# Minibinder variants against Pleckstrin homology domain-containing family F member 2

The target was Pleckstrin homology domain-containing family F member 2, from Pancrustacea.

Target sequence: MVDQLVNTDIDKKRIAFVESCFGSAGLPLAVKGRVLVGEGILTKACRKKPKPRQFFLFDDIVVYGNILINKKKYNKQRVIPLEEVKLQSLEDDGQFRNGWLICTRGKSFAVYAATAKEKDDWMSHIQRCIDDLLSSSGKKTI

Starting binder: ESVFEFKMKAIDELKKKGATQISFFYEKAPGGTIVKIYVFAKDQEKVKDLKEKVSKRMNEMLREEYLNQ

Predicted structure:
């Protein structure tokens, strides 16, 4: 119990830092027990051409946004609950390599990592968060 | 200096050496949180030593943060 409470304060500070990167236009991200799991730039498929986006993986949501010129600041925040997410690996296709689909209830989109190893680690961390979330909620089915 | 302030400076230094993609993964472990870092650059040899130094320092800072709470 005590070790869990100590980790909660540290996790709150990490979440607050992410919030500060989105400024006053960002949605609040602090929720009891939420943990930052990963962060980095992924190339996201968009209507005209792929674009870099900053991603933050938490144990229950994925957050991403547009990267501002001054770097380390982001806007156009998007929040996707992981309970709505399924992942699908994509085969390499010309210049579009190391990609996977993030399938949501609303829209699905492709993202691409720089290397196959980075792709595998992103997908495994996201999938672990999904599996843990479903197990703790009792939504896992036979 | 917080681990996140150090991270921001480290990202700048890695980019100066040619890093184009940088990712961080935070994992629970005995004794707190550890971080795993991925750095991609056109010339990977130019970023290798700095990446290792950054990884070591951030993990030291994360452990210190845990022990001081």
């Amino acid at each position: 119990m005590v070790d869990q409470l100590v980790n909660t304060d540290i996790d709150k500070k990490r979440i607050a830092f992410v919030e500060s990167c989105f400024g006053s236009a960002g949605l609040p991200l602090a929720v009891k027990g939420r943990v930052l799991v990963g962060e980095g730039i992924l190339t996201k498929a968009c209507r005209k051409k792929p674009k870099p986006r900053q991603f933050f993986l938490f144990d229950d949501i994925v957050v991403y946004g547009n990267i501002l010129i001054n770097k380390k600041k982001y806007n156009k925040q998007r929040v996707i609950p992981l309970e709505e997410v399924k992942l699908q690996s994509l085969e390499d296709d010309g210049q579009f390599r190391n990609g996977w689909l993030i399938c949501t209830r609303g829209k699905s989109f492709a993202v691409y990592a720089a290397t196959a190893k980075e792709k595998d680690d992103w997908m495994s961390h996201i999938q672990r968060c999904i599996d843990d979330l479903l197990s703790s909620s009792g939504k896992k089915t036979i | 200096e917080s681990v996140f302030e150090f991270k921001m400076k480290a990202i700048d230094e890695l980019k100066k050496k040619g890093a184009t993609q940088i990712s961080f993964f935070y994992e629970k472990a005995p004794g707190g949180t550890i971080v795993k870092i991925y750095v991609f650059a056109k010339d990977q040899e130019k970023v290798k030593d700095l990446k290792e130094k950054v990884s070591k320092r951030m993990n030291e800072m994360l452990r210190e943060e845990y022990l001081n709470q």

All structures and binding outcomes here were computed, not measured.

## The binder's strands and second helix

The starting binder, the first template, received I22L+K28R+F40Y+L62K. I22 had grazed target E39 to I41, K28 had paired with target D11 and touched V35, F40 had covered target A114 and T115, and L62 had brushed target R14. The variant was predicted to grip less firmly. L22 gained a backbone hydrogen bond to target I41, but R28 found no steady partner, Y40 lost T115, and K62 put positive charge near R14. Any of these drawbacks could have contributed.

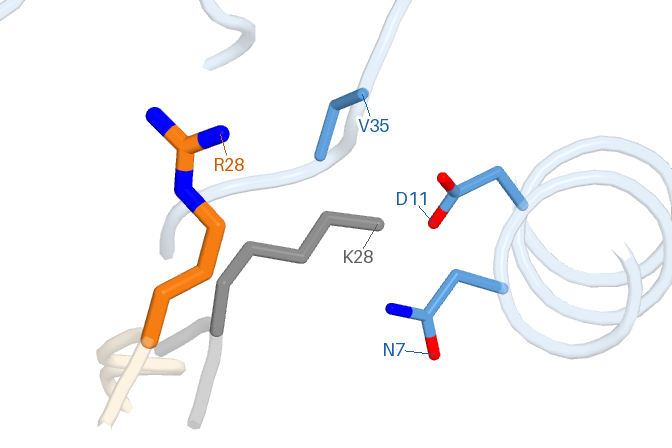
Binder K28R near target N7, D11 and V35, with the old side chain gray, the new one orange and target residues blue. These views use one predicted model apiece and draw its polar contacts as dashes; a bond that most other predictions lack is treated as absent in the text.

In F24L+Y38Q+E65Y+Q69L, F24 had lain against target E39, Y38 against target K117 and D121, and E65 and Q69 against target I10, with E65 also salt-bridged to R14. The predicted consequence was weakened binding. L24 kept its contacts, Q38 traded ring packing on D121 for contact with target E118, L69 shifted to target V6, and Y65 lost the salt bridge. No single cause could be isolated.

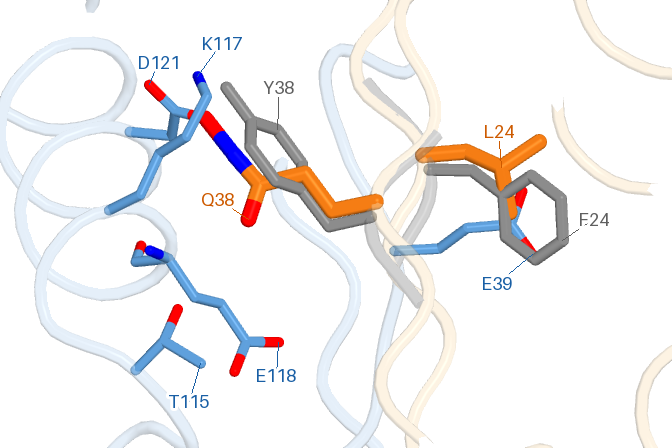
Binder Y38Q and F24L with target E39, T115, K117, E118 and D121.

F24Y added a hydroxyl to a strand 1 residue that rested on target E39 and bonded to it backbone to backbone. The model judged it unfavorable. Y24 kept both interactions, so the contacts did not explain the decline.

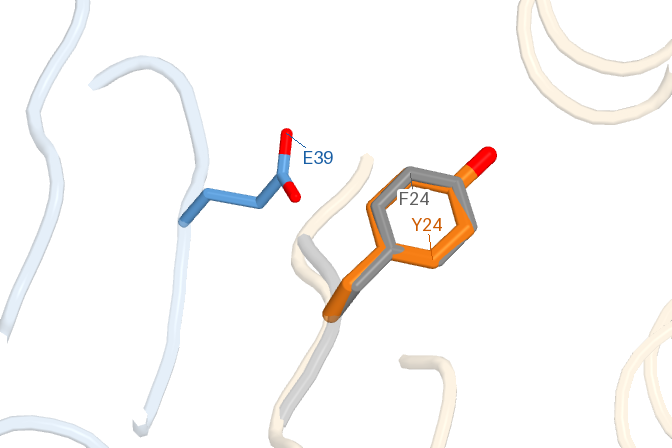
Binder F24Y beside target E39.

## Helix 1 and the strand pairing

F4D replaced a helix 1 ring that had leaned on target R14 and F17. It yielded a binder expected to grip far more firmly, which became the template. D4 still touched F17 but no longer pressed against R14. A small acid plausibly suited the positive surroundings of target K13 and R14 better than a bulky ring, although no salt bridge appeared in this model.

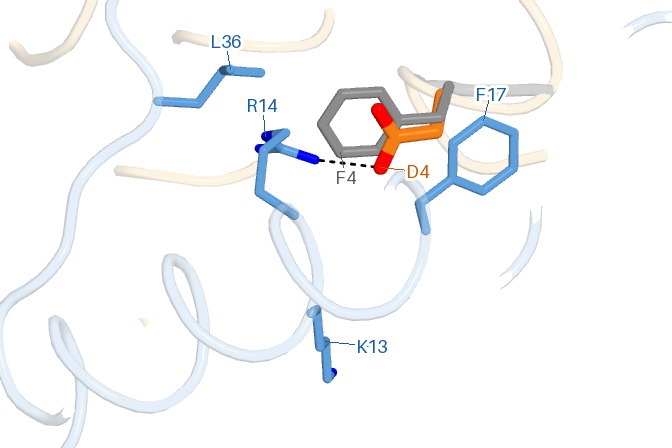
Binder F4D among target K13, R14, F17 and L36.

F25T shortened the strand 1 side chain that spanned D121, W122 and H125 on a target helix. The computed consequence was weaker binding. T25 reached only H125, suggesting that this patch needed the ring's broad nonpolar surface.

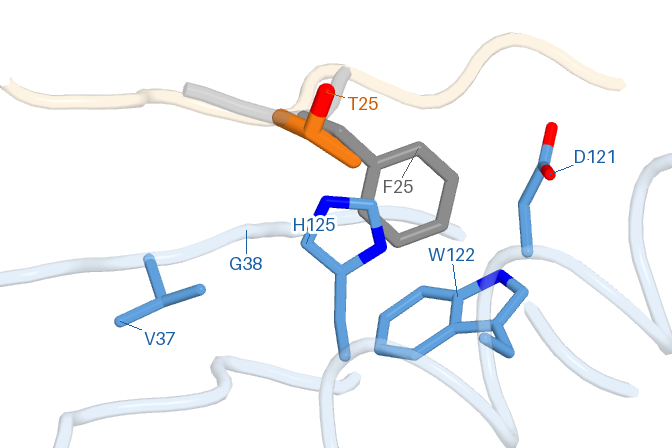
Binder F25T with target V37, G38, D121, W122 and H125.

F24K placed a positive charge where the ring had met target E39. Its predicted effect was unfavorable. K24 kept the backbone bond and packing but formed no salt bridge, and binder Y26 lost touch with target G38. As with tyrosine, the position's own contacts offered no explanation.

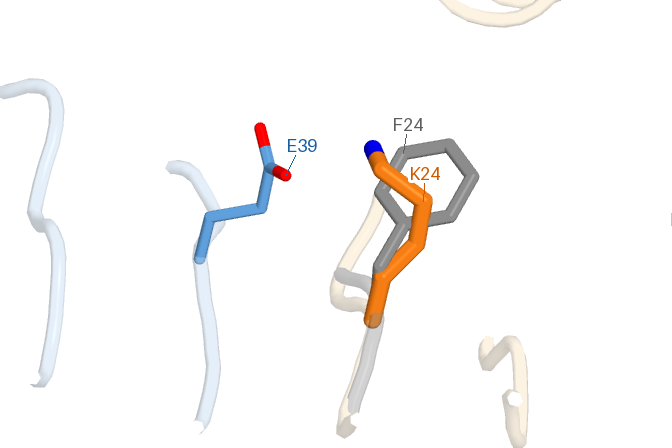
Binder F24K beside target E39.

K7N+F24Y+Y26V+Y38H altered K7, salt-bridged to target E39; F24, against the same residue; Y26, lying along target L36 to E39 and hydrogen-bonded to E39; and Y38, on target K117 and D121. The modelled grip was far looser. H38 kept its partners and Y24 added a hydrogen bond to E39, but N7 lost the salt bridge and V26 retained only its backbone bond to target V37. Lost side-chain support along the target strand probably compounded the cost of F24Y.

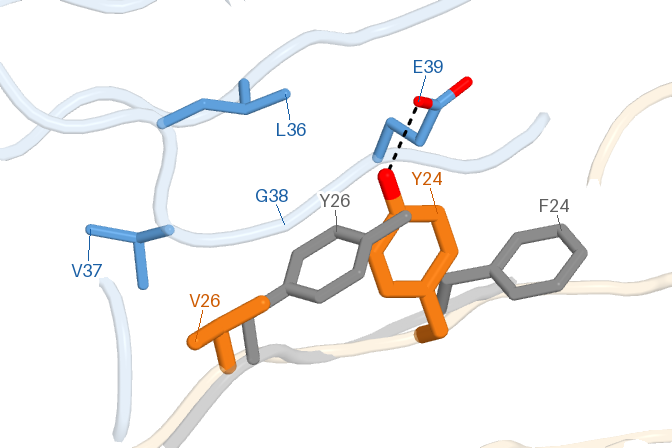
Binder Y26V and F24Y along target L36, V37, G38 and E39.

## The two ends of the binder

Q69Y changed the last residue, which had touched target V6 and I10. Predicted binding was roughly preserved, and the template stayed. Y69 kept V6 and exchanged I10 for a hydrogen bond and packing with target D9, apparently an even trade at the rim.

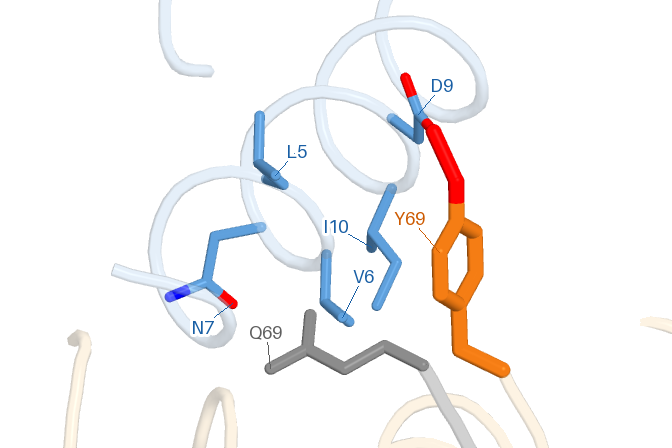
Binder Q69Y near target L5, V6, N7, D9 and I10.

D4W put a large ring in place of the aspartate touching target F17. The prediction was unfavorable. W4 reached target F17, V18 and C21, yet the wider contact did not pay. Both aromatics tried here trailed aspartate, suggesting that small size or negative charge mattered more than coverage.

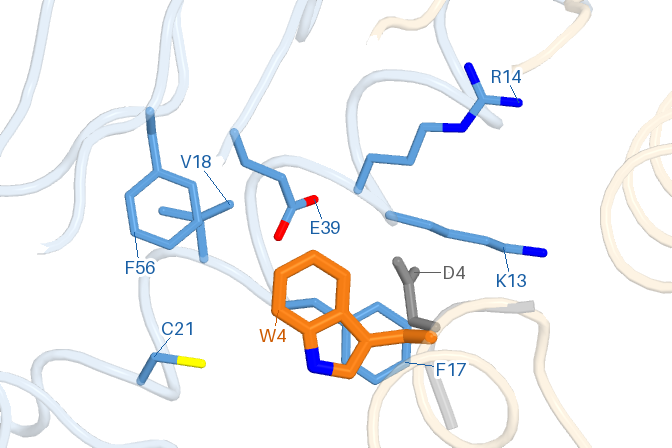
Binder D4W with target K13, R14, F17, V18, C21, E39 and F56.

V3N changed a helix 1 residue that had only skimmed target R14. It gave a binder computed to hold less firmly. N3 had no steady contact, and binder Y26 lost its packing against target G38 and E39. The effect may have been indirect, since asparagine tends to suit helices poorly.

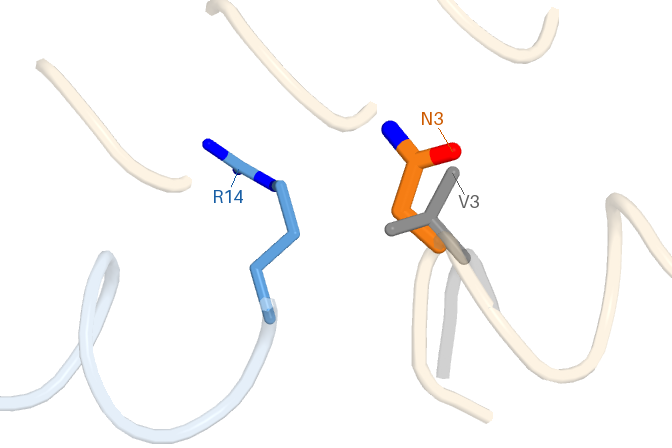
Binder V3N near target R14.

## Around target E39 and R14

In D4E+K7P+I22T+Y26F, D4 had touched target F17, K7 had paired with target E39, I22 had grazed target E39 to I41, and Y26 had covered target L36 to E39. The expected consequence was greatly weakened binding. E4 moved to target K13 and R14, and T22 gained a backbone bond to I41. P7 lost the salt bridge, while F26 kept L36 and its backbone bond but left E39 for R14. Binder E65 also lost its pairing with R14. Proline in a helix and the lost bonds to E39 were likely contributors.

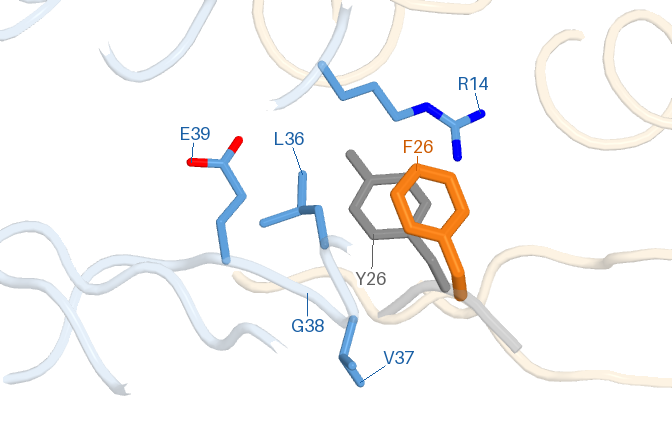
Binder Y26F with target R14, L36, V37, G38 and E39.

K7D+D12E+F25V+Y38W changed K7 and D12, salt-bridged to target E39 and K72 respectively, along with F25 and Y38, which flanked target D121. The forecast was strongly unfavorable. The variant could not be placed reliably, so its contacts were unknown. An acid facing E39 and the loss of the F25 ring were plausible causes.

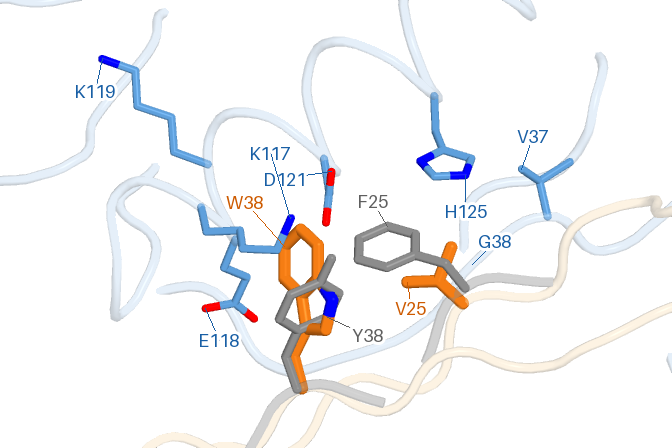
Binder F25V and Y38W, laid onto the template's pose, with target V37, G38, K117, E118, K119, D121 and H125.

E65K reversed the charge of a helix 2 residue that had touched target I10 and paired with R14. The variant was predicted to grip about as firmly and was not adopted. K65 kept I10, lost the salt bridge and sat near the like charge of target K13. That bridge evidently contributed little, perhaps because it was exposed to water.

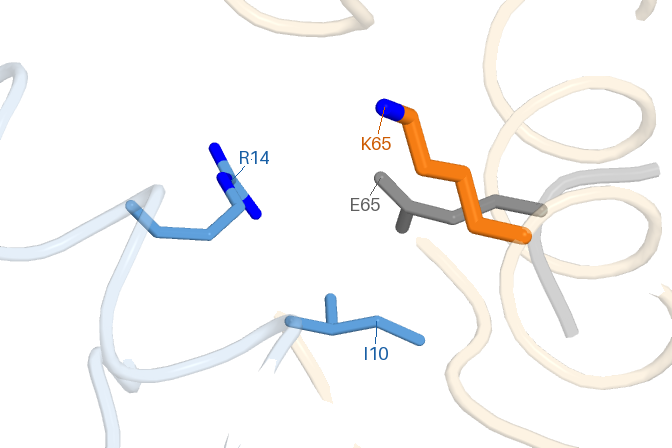
Binder E65K near target I10 and R14.

## The target's K71–K72 loop and H125 helix

In D12E+K15F+K17I+K28R, D12 had paired with target K72, K15 had sat near that same positive charge, K17 had lacked a steady partner, and K28 had grazed target V35. The modelled consequence was strengthened binding, and the variant became the template. E12 kept the salt bridge and F15 rested on target K71, while I17 and R28 made no lasting contact. Exchanging repulsion for packing at position 15 was a plausible reason, though no variant tested it alone.

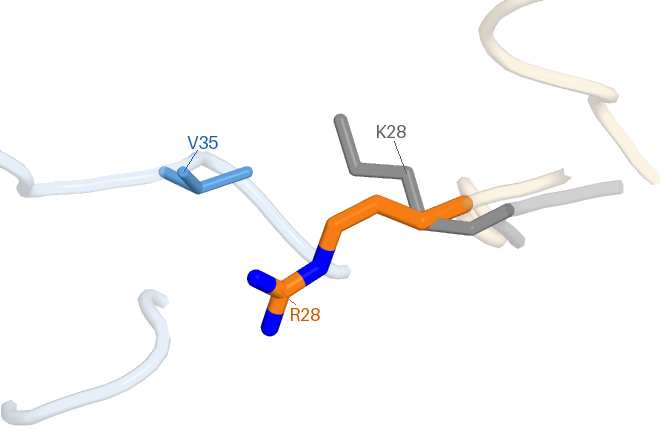
Binder K28R near target V35.

E27L removed a strand 1 glutamate that had touched and hydrogen-bonded to target H125. It had little predicted effect, and the template was retained. L27 only brushed H125, so that bond appeared dispensable.

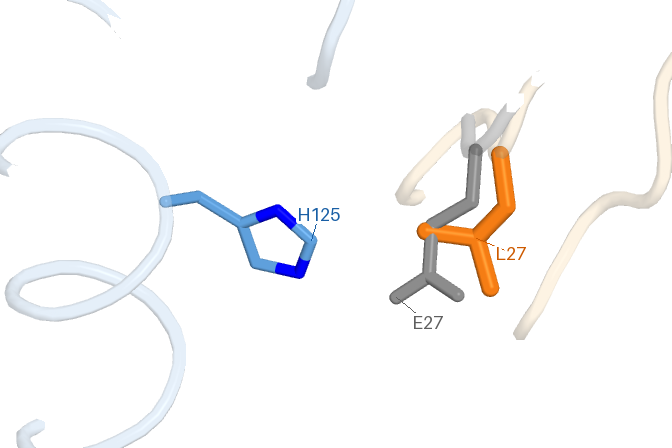
Binder E27L beside target H125.

In E12D+F25Y+Y26M+Y66H, E12 had paired with target K72, F25 had spanned target D121, W122 and H125, Y26 had lined target L36 to E39, and Y66 had skimmed target I10. The result was a far looser predicted grip. D12 kept its bridge, Y25 added hydrogen bonding to W122, and H66 made no steady contact. M26 kept the backbone bond to V37, but its side chain left the target strand for R14. That loss was a likely cause, although a hydroxyl at position 25 may also have been costly.

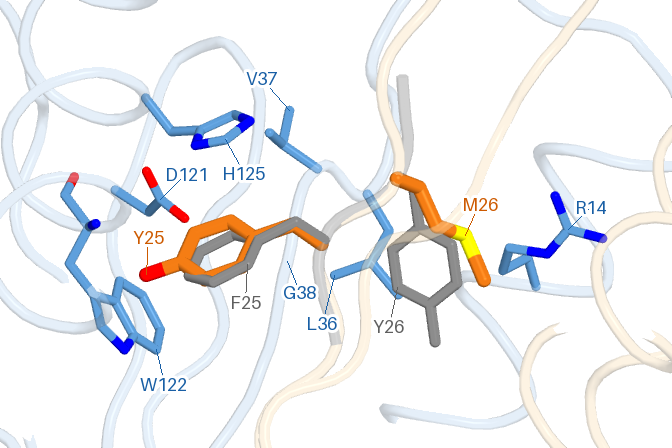
Binder F25Y and Y26M with target R14, L36, V37, G38, D121, W122 and H125.

## What the target wants from a binder

The best design carried F4D+D12E+K15F+K17I+K28R and was predicted to bind far better than the start. In its confidently modelled interface, D4 also formed a salt bridge with target R14.

Final binder: ESVDEFKMKAIEELFKIGATQISFFYERAPGGTIVKIYVFAKDQEKVKDLKEKVSKRMNEMLREEYLNQ

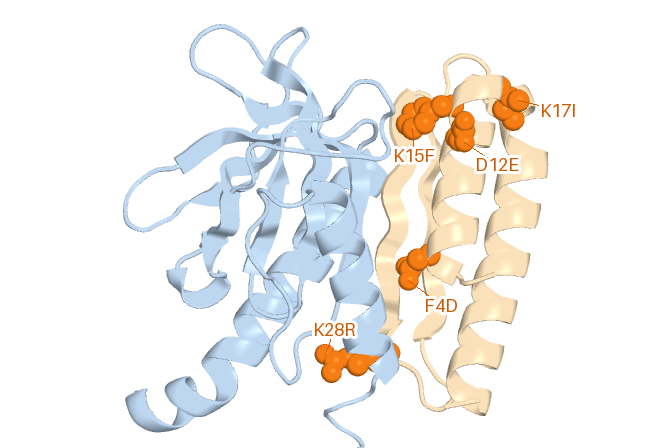
The final complex, with the target pale blue, the binder pale orange and side chains that differ from the start as orange spheres.

The predictions favored a binder strand paired with target V37 and E39 through the backbones of Y26 and F24. They preferred phenylalanine at binder position 24, and at 25, where the ring covered target D121, W122 and H125. Tyrosine at 26 and lysine at 7 both engaged target E39. Every variant that replaced either fared far worse, though always alongside other substitutions.

On binder helix 1, aspartate at position 4, beside target R14 and F17, gave the clearest predicted gain. An acid at 12 and phenylalanine at 15 appeared to suit target K72 and K71. Binder M8, Y38 and F40 supplied further packing but were never varied alone, while positions 27, 65 and 69 tolerated the single substitutions tried.

The predictions argued against aromatics at binder position 4, asparagine at 3, tyrosine or lysine at 24, and a small side chain at 25.